# Reading a minibinder interface on a bacterial monooxygenase

The surface covered by this binder joins an exposed strand edge to a neighbouring patch of helices, mixing hydrophobic and polar side chains. It belongs to the target, an antibiotic biosynthesis monooxygenase from Enterobacterales.

Target sequence: MSVYIIASLTADPKAIKSIEPVLKELINKSRLENGCVRYDAFLGEKSVTFVEEWTSVDALNQHEKTIHFQALVLEIEKNNMGIEVNFVQSLM

Starting 93-residue minibinder: MSKYLAIALSGIVNNIAILPLIRRKRKKKDESDALNGLSVRFKKDGTVILRIKDVEGEIPKIDKNIDTSSLREELLKYIKEFVEKFEKRYLNN

Predicted complex (target, then binder):
Amino acid sequence: MSVYIIASLTADPKAIKSIEPVLKELINKSRLENGCVRYDAFLGEKSVTFVEEWTSVDALNQHEKTIHFQALVLEIEKNNMGIEVNFVQSLM
Amino acid sequence: MSKYLAIALSGIVNNIAILPLIRRKRKKKDESDALNGLSVRFKKDGTVILRIKDVEGEIPKIDKNIDTSSLREELLKYIKEFVEKFEKRYLNN
């Protein structure tokens, strides 16, 4: 059974703009990971929203160890961003 | 320490996902069901708020300069408190 995640980063628009290259790399590399079914990101004025699907908890754990994930973590800390992670169910 | 977010998230996920296995010796597929409805919020002041349904727990700001093993132990303390709170609310009879 898949793990479904809706996650968001919250920050000033300038901070969000500044990390777009890191976000693009994150998306591209995450989609190549074993166990990644879906990895999308959507920009708001003060937010980035991720929609993710992983085939297992183990796949998610491996994702959290990748260089591209760690690069995002560094930007989150540097920019003092807010983070919320919600584990959700698929409607269908 | 740049690894704090990843270590915290991994610790929360793993310790909450095994709830059905600990209580009922269920299959690994139950791990994703156990996570369903979990909300994790990393606040700017360094605290982490955990929520499942109407049960909420808090992890206070932890010194990011401690070693990885000590960080995991500290996080586990608060995660277990949250898990126990959830179990008392929904799994105690």
């Amino acid at each position: 059974m898949s793990v479904y995640i809706i996650a968001s980063l919250t920050a000033d628009p300038k901070a969000i703009k500044s990390i777009e290259p890191v976000l693009k790399e994150l998306i591209n590399k995450s989609r190549l990971e074993n166990g990644c079914v879906r990895y999308d990101a959507f920009l708001g004025e003060k937010s980035v929203t991720f929609v993710e699907e992983w085939t297992s908890v183990d796949a998610l754990n491996q994702h959290e160890k990748t260089i591209h994930f760690q690069a995002l973590v560094l930007e989150i800390e540097k920019n003092n961003m807010g983070i919320e992670v919600n584990f959700v169910q698929s409607l269908m | 320490m740049s690894k704090y977010l990843a270590i915290a998230l991994s610790g929360i996920v793993n310790n909450i996902a095994i709830l059905p296995l600990i209580r009922r010796k269920r299959k690994k597929k139950d791990e994703s069901d156990a996570l369903n409805g979990l909300s994790v919020r990393f606040k700017k002041d360094g605290t982490v708020i955990l929520r499942i349904k109407d049960v909420e727990g808090e992890i206070p700001k932890i010194d990011k300069n401690i070693d990885t093993s000590s960080l995991r132990e500290e996080l586990l303390k608060y995660i277990k408190e949250f898990v126990e709170k959830f179990e008392k609310r929904y799994l105690n009879n």

The binder's first strand pairs with the target's edge, while its first helix lies across the helical patch. All structures and binding outcomes here come from computer prediction, not from measurement. Each candidate is built from, and compared with, the best design so far.

## Candidate 1

Q: Binder S32, in the second helix, grazes target M1, S2 and V3, and loop residue K44 rests on target M81. What do S32A and K44P do?

A: Predicted binding is improved, and both are kept. A32 settles against target M1 and V3, and P44 against target G82. A small nonpolar contact or a stiffer loop could be responsible.

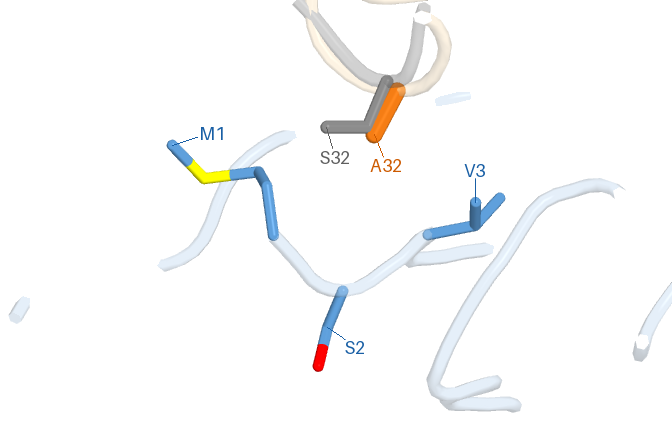
S32A beside target M1, S2 and V3, with the old side chain gray, the new one orange and target residues blue. Here and below, any dashes link polar atoms that lie close in one sampled model; the text counts only contacts that most of the models share.

## Candidate 2

Q: On the binder's first strand, S39 hydrogen-bonds to target E84 and N86, and V40 pairs with the backbone of target V85. How do S39E and V40F fare?

A: They reduce predicted binding and are dropped. F40 adds contact with target V85 and F87, but E39 loses serine's hydrogen bonds and puts negative charge beside target E84, a plausible source of repulsion.

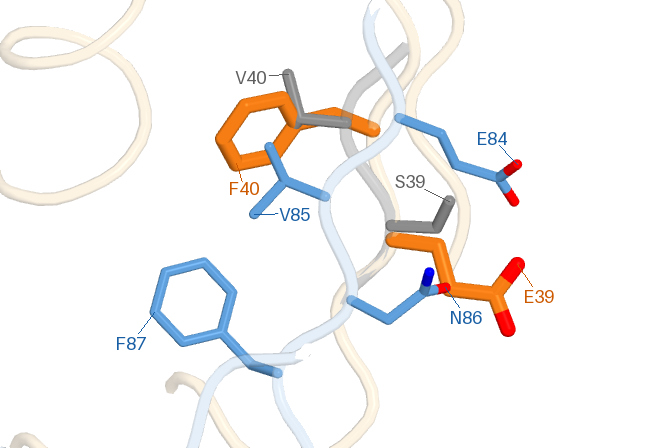
V40F and S39E with target E84, V85, N86 and F87.

## Candidate 3

Q: Binder K3, in the opening loop, brushes target E77, while V40 pairs with target V85. What follows from K3V and V40H?

A: Predicted binding is greatly reduced, so neither stays. V3 gains contact with target L74 and E77, and H40 keeps the pairing, but binder L5 leaves target V73 and I76. As with phenylalanine, a ring at position 40 may displace the first helix.

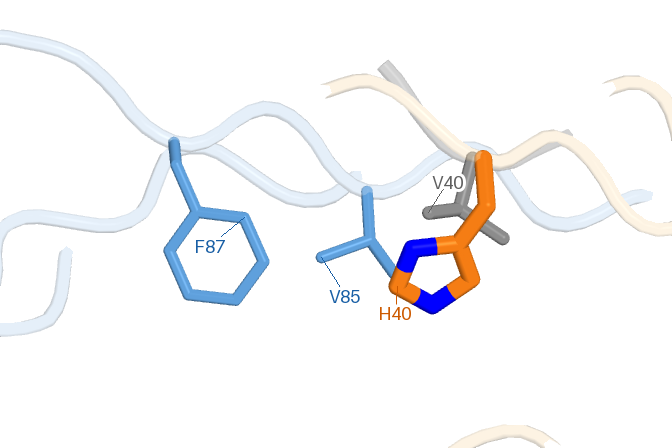
V40H with target V85 and F87.

## Candidate 4

Q: Binder K3 skims target E77, helical V13 contacts target F87, loop residue D30 has no stable partner, and second-strand R51 grazes target E84. What about K3Y, V13I, D30N and R51K?

A: Predicted binding is essentially unchanged, and the set is left behind. Y3 reaches target Q70 and I13 adds target L60, while N30 and K51 make no lasting contact. Extra contacts need not bring a net gain.

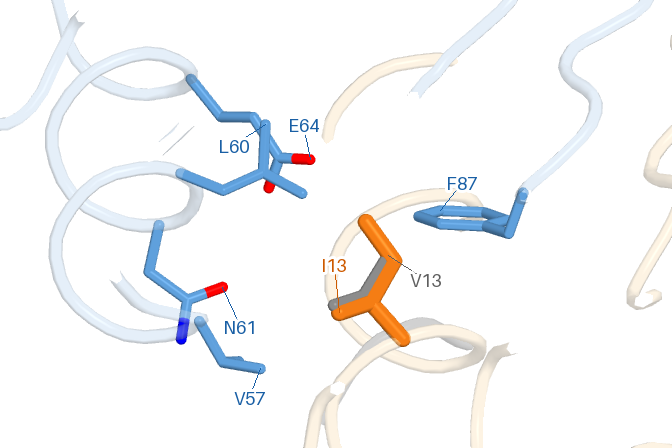
V13I with target V57, L60, N61, E64 and F87.

## Candidate 5

Q: Binder N14, in the first helix, hydrogen-bonds to target N61. On the strands, L38 pairs with and leans on target F87, while R41 and, faintly, R51 touch target E84. What happens with N14L, L38V, R41S and R51I?

A: Predicted binding is sharply reduced, and all are discarded. L14 and V38 contact target F87, but the bond to target N61 disappears, and binder positions 39, 41 and 51 loosen from target E84. Losing these polar partnerships probably contributes.

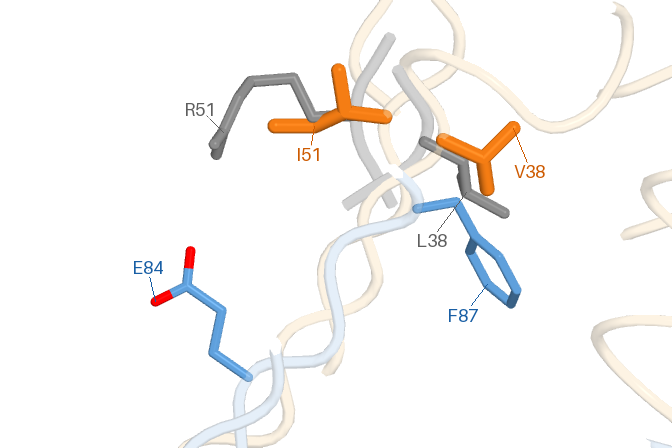
L38V and R51I with target E84 and F87.

## Candidate 6

Q: In the binder's first helix, Y4 brushes target E77 and L5 covers target V73 and I76. Elsewhere, A32 meets target M1 and V3, and L38 target F87. How do Y4N, L5M, A32H and L38Q compare?

A: Predicted binding is greatly reduced, and none is kept. N4 disengages, M5 lies against target E77, H32 touches target M1 and Q89, and Q38 stays on target F87. Binder V13 and A17 lose nonpolar contacts too, suggesting poorer hydrophobic burial overall.

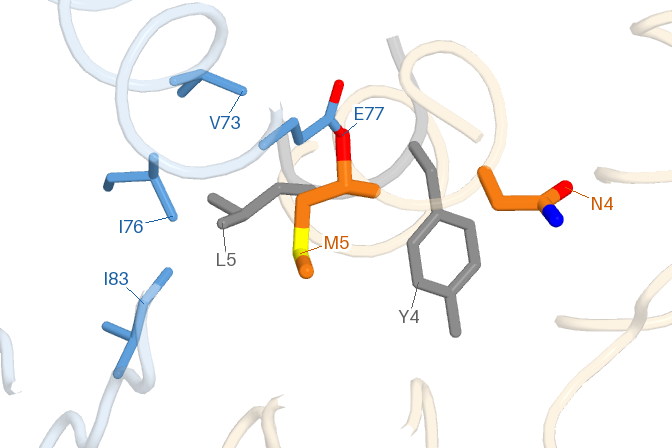
L5M and Y4N with target V73, I76, E77 and I83.

## Candidate 7

Q: Binder S10 lightly touches target N61 and E64, its helical neighbour G11 has no stable partner, and loop residue N36 hydrogen-bonds to target Q89. What do S10D, G11A and N36Q bring?

A: Predicted binding is about unchanged, so they are not adopted. D10 approaches the like-charged target E64, A11 stays clear, and Q36 touches target Q89 without the hydrogen bond. That bond appears dispensable here.

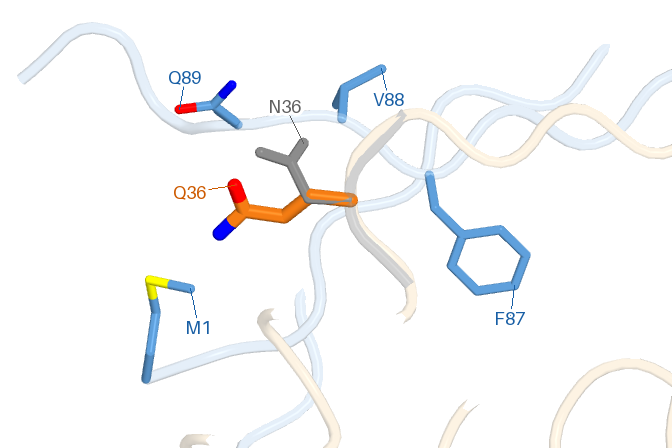
N36Q with target M1, F87, V88 and Q89.

## Candidate 8

Q: Binder S10 skims target N61 and E64, and V13 meets target F87. In the second helix, E31 rests on target V57 and D33 lacks a partner. What about S10D, V13I, E31P and D33E?

A: Together they improve predicted binding and are carried forward. D10 sits near target E64, I13 adds target L60, and P31 retains target V57. E33 brushes target M1, whose backbone gains a hydrogen bond from binder D30. S10D and V13I appeared in neutral candidates, so the second helix may matter more, though nothing isolates it.

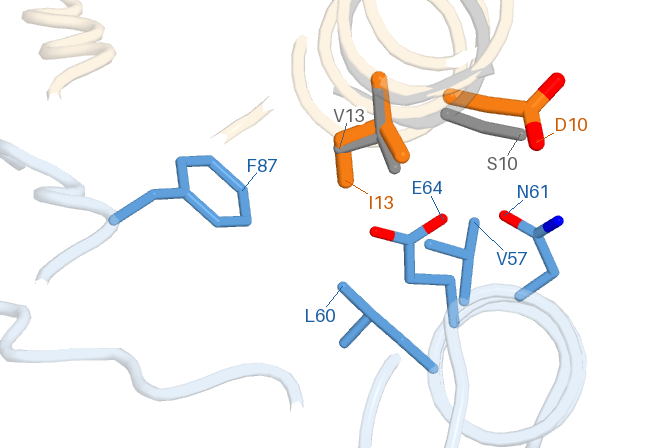
V13I and S10D with target V57, L60, N61, E64 and F87.

## Candidate 9

Q: Binder D10 lies near target E64, while strand residues L38 and F42 hold target F87 and I83, respectively, through backbone and side chain. How do D10Q, L38Y and F42V fare?

A: Predicted binding is strongly reduced, and they are dropped. Q10 hydrogen-bonds to the backbone of target E64. The strand stays paired, but Y38 no longer nestles against target F87, and V42 offers target I83 a smaller side chain. Backbone pairing alone seems insufficient.

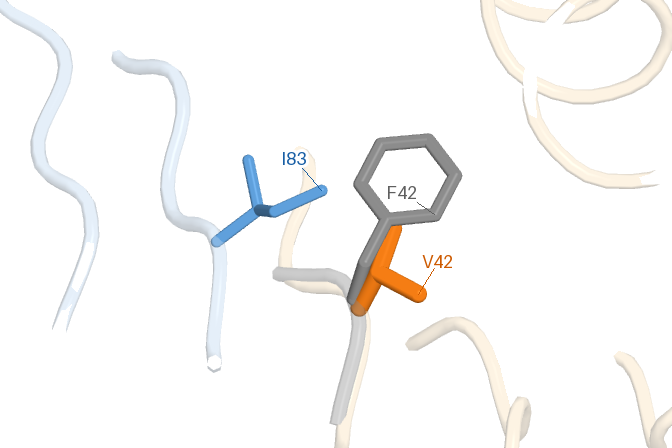
F42V with target I83.

## Candidate 10

Q: Binder L9, in the first helix, lies against target E64, and A32 against target M1. What do L9K and A32I do?

A: Predicted binding is greatly reduced, and neither is retained. K9 forms a salt bridge with target E64, I32 shifts to target S2 and V3, and binder L5 loses its backbone hydrogen bond to target E77. Burying lysine or crowding position 32 may outweigh the charge pairing.

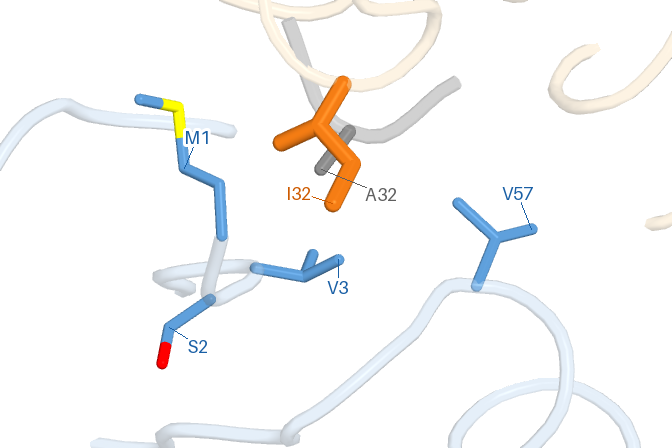
A32I with target M1, S2, V3 and V57.

## Candidate 11

Q: Binder L5 covers target V73 and I76, I13 spans target L60 and F87, second-helix L35 meets target F87, and N36 target Q89. What follows from L5E, I13M, L35F and N36Y?

A: Predicted binding is sharply reduced, and the set is discarded. F35 adds target V57 and Y36 adds target V88, but E5 detaches and M13 only grazes target N61 and E64. The first helix seems to lose its anchors, with glutamate poorly suited to a hydrophobic patch.

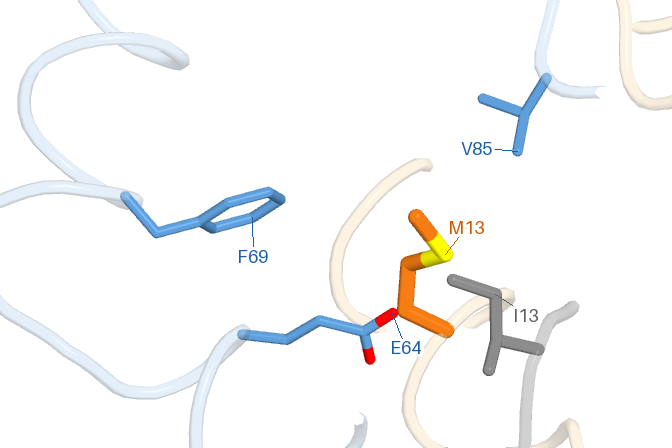
I13M with target E64, F69 and V85, the old binder laid onto the new pose.

## Candidate 12

Q: In the binder's first helix, A6 touches target V73 and D10 neighbours target E64. What is the effect of A6L and D10N?

A: Predicted binding is roughly unchanged, so the best design so far stands. L6 reaches target F69 and Q70, and N10 hydrogen-bonds to target E64, while binder P44 leaves target G82. The like charges may have cost little, or gains and losses may cancel.

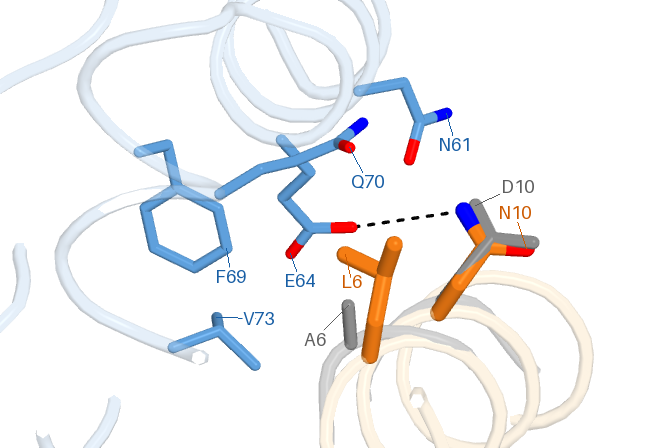
A6L and D10N with target N61, E64, F69, Q70 and V73.

## Candidate 13

Q: Binder Y4 and G37 make backbone hydrogen bonds to target E77 and F87, respectively, and F42 holds target I83. What happens with Y4N, G37M and F42L?

A: They greatly reduce predicted binding and are dropped. M37 and L42 preserve the strand contacts, but N4 and binder L5 lack the earlier bonds to target E77, and binder L9 leaves target E64. The first helix may be less well seated.

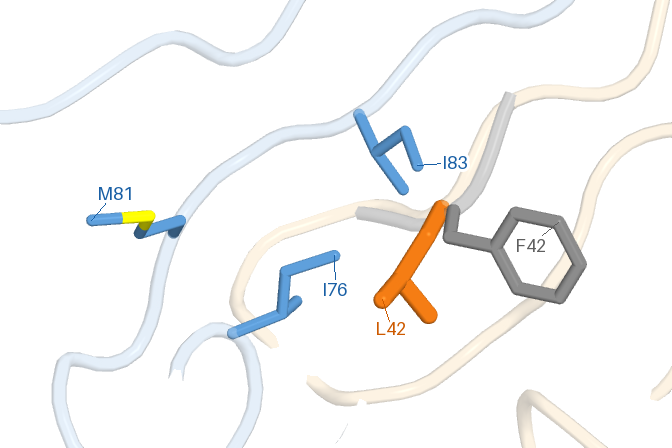
F42L with target I76, M81 and I83.

## Candidate 14

Q: Binder E33 brushes target M1, while F42 pairs with and leans on target I83. How do E33D and F42H compare?

A: Predicted binding is greatly reduced, and neither stays. Both new residues keep the same partners, although binder L9 leaves target E64. These contacts hardly explain so large a loss, but histidine may be too polar for this hydrophobic site.

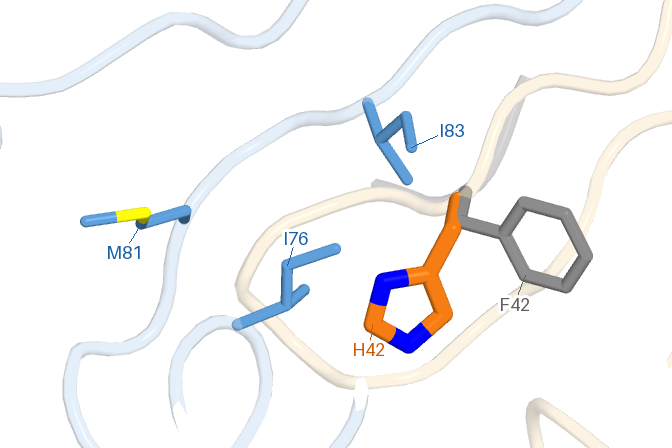
F42H with target I76, M81 and I83.

## Candidate 15

Q: Binder G11 and I16, in the first helix, make no lasting target contact, and N36 rests on target Q89. What about G11A, I16V and N36Q?

A: Predicted binding is improved, and all are kept. A11 and V16 remain off the interface, Q36 retains target Q89, and binder L5 gains target I83. Alanine might steady the helix, but G11A and N36Q brought no gain in candidate 7, so I16V or the changed background may matter.

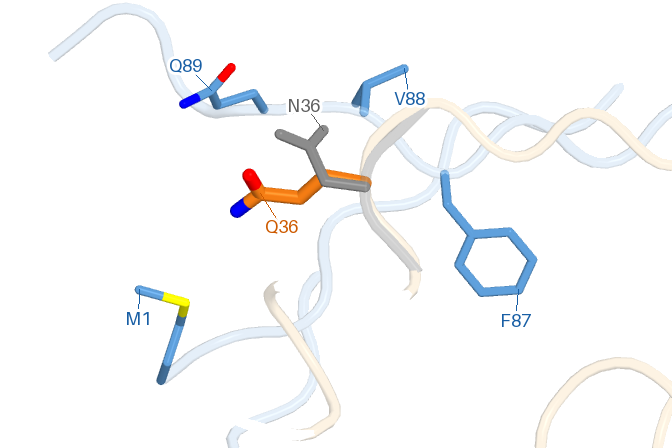
N36Q with target M1, F87, V88 and Q89.

## Candidate 16

Q: Binder E33, Q36, L38 and P44 contact target M1, Q89, F87 and G82, respectively. What do E33I, Q36V, L38V and P44K do?

A: Predicted binding is reduced, and they are not adopted. I33 merely skims target M1, V36 adds target V88, V38 keeps target F87, and K44 moves to target N80. Shortening residue 38 or losing proline's rigidity could contribute.

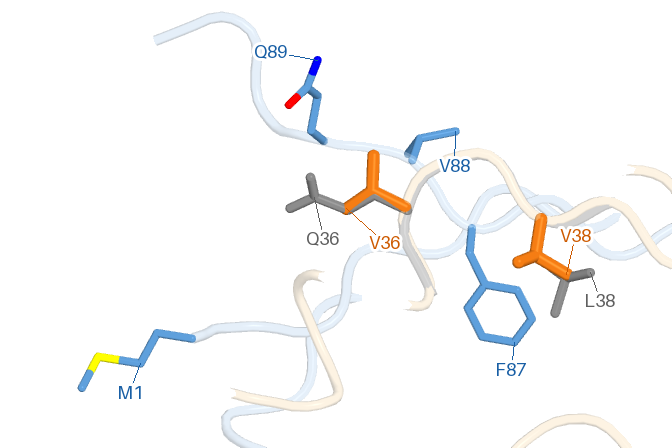
Q36V and L38V with target M1, F87, V88 and Q89.

## The final design

Candidate 15 is the overall best, with a confidently modelled interface and predicted binding greatly improved over the start. It carries S10D, G11A, V13I, I16V, E31P, S32A, D33E, N36Q and K44P.

Final sequence: MSKYLAIALDAIINNVAILPLIRRKRKKKDPAEALQGLSVRFKPDGTVILRIKDVEGEIPKIDKNIDTSSLREELLKYIKEFVEKFEKRYLNN

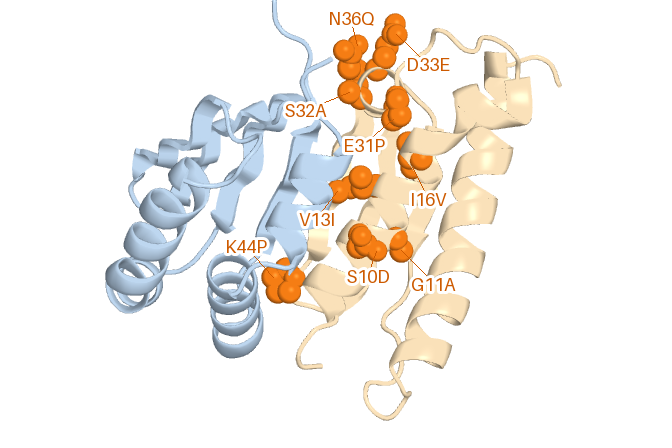
The final complex, with the target pale blue, the binder pale orange and side chains that differ from the start as orange spheres.

## What this target wants

The predictions favor a binder strand whose residues 37, 38, 40 and 42 pair with target F87, V85 and I83. Its preferred side chains are leucine at 38, compact valine at 40 and phenylalanine at 42, with S39 hydrogen-bonding to target E84 and N86, and R41 beside target E84.

On the first helix, they favor nonpolar anchors: L5 against target V73, I76 and I83, L9 against target E64, and I13 against target L60 and F87, supported by a hydrogen bond from N14 to target N61. Alanine at 32 and proline at 44 also appear suitable, while positions 10 and 36 tolerate several polar residues.

Because substitutions came in groups, each preference is an inference. The predictions argue against charge at binder positions 5 and 9, an acid at 39, rings at 40, bulk at 32, and smaller or more polar residues at 38 and 42.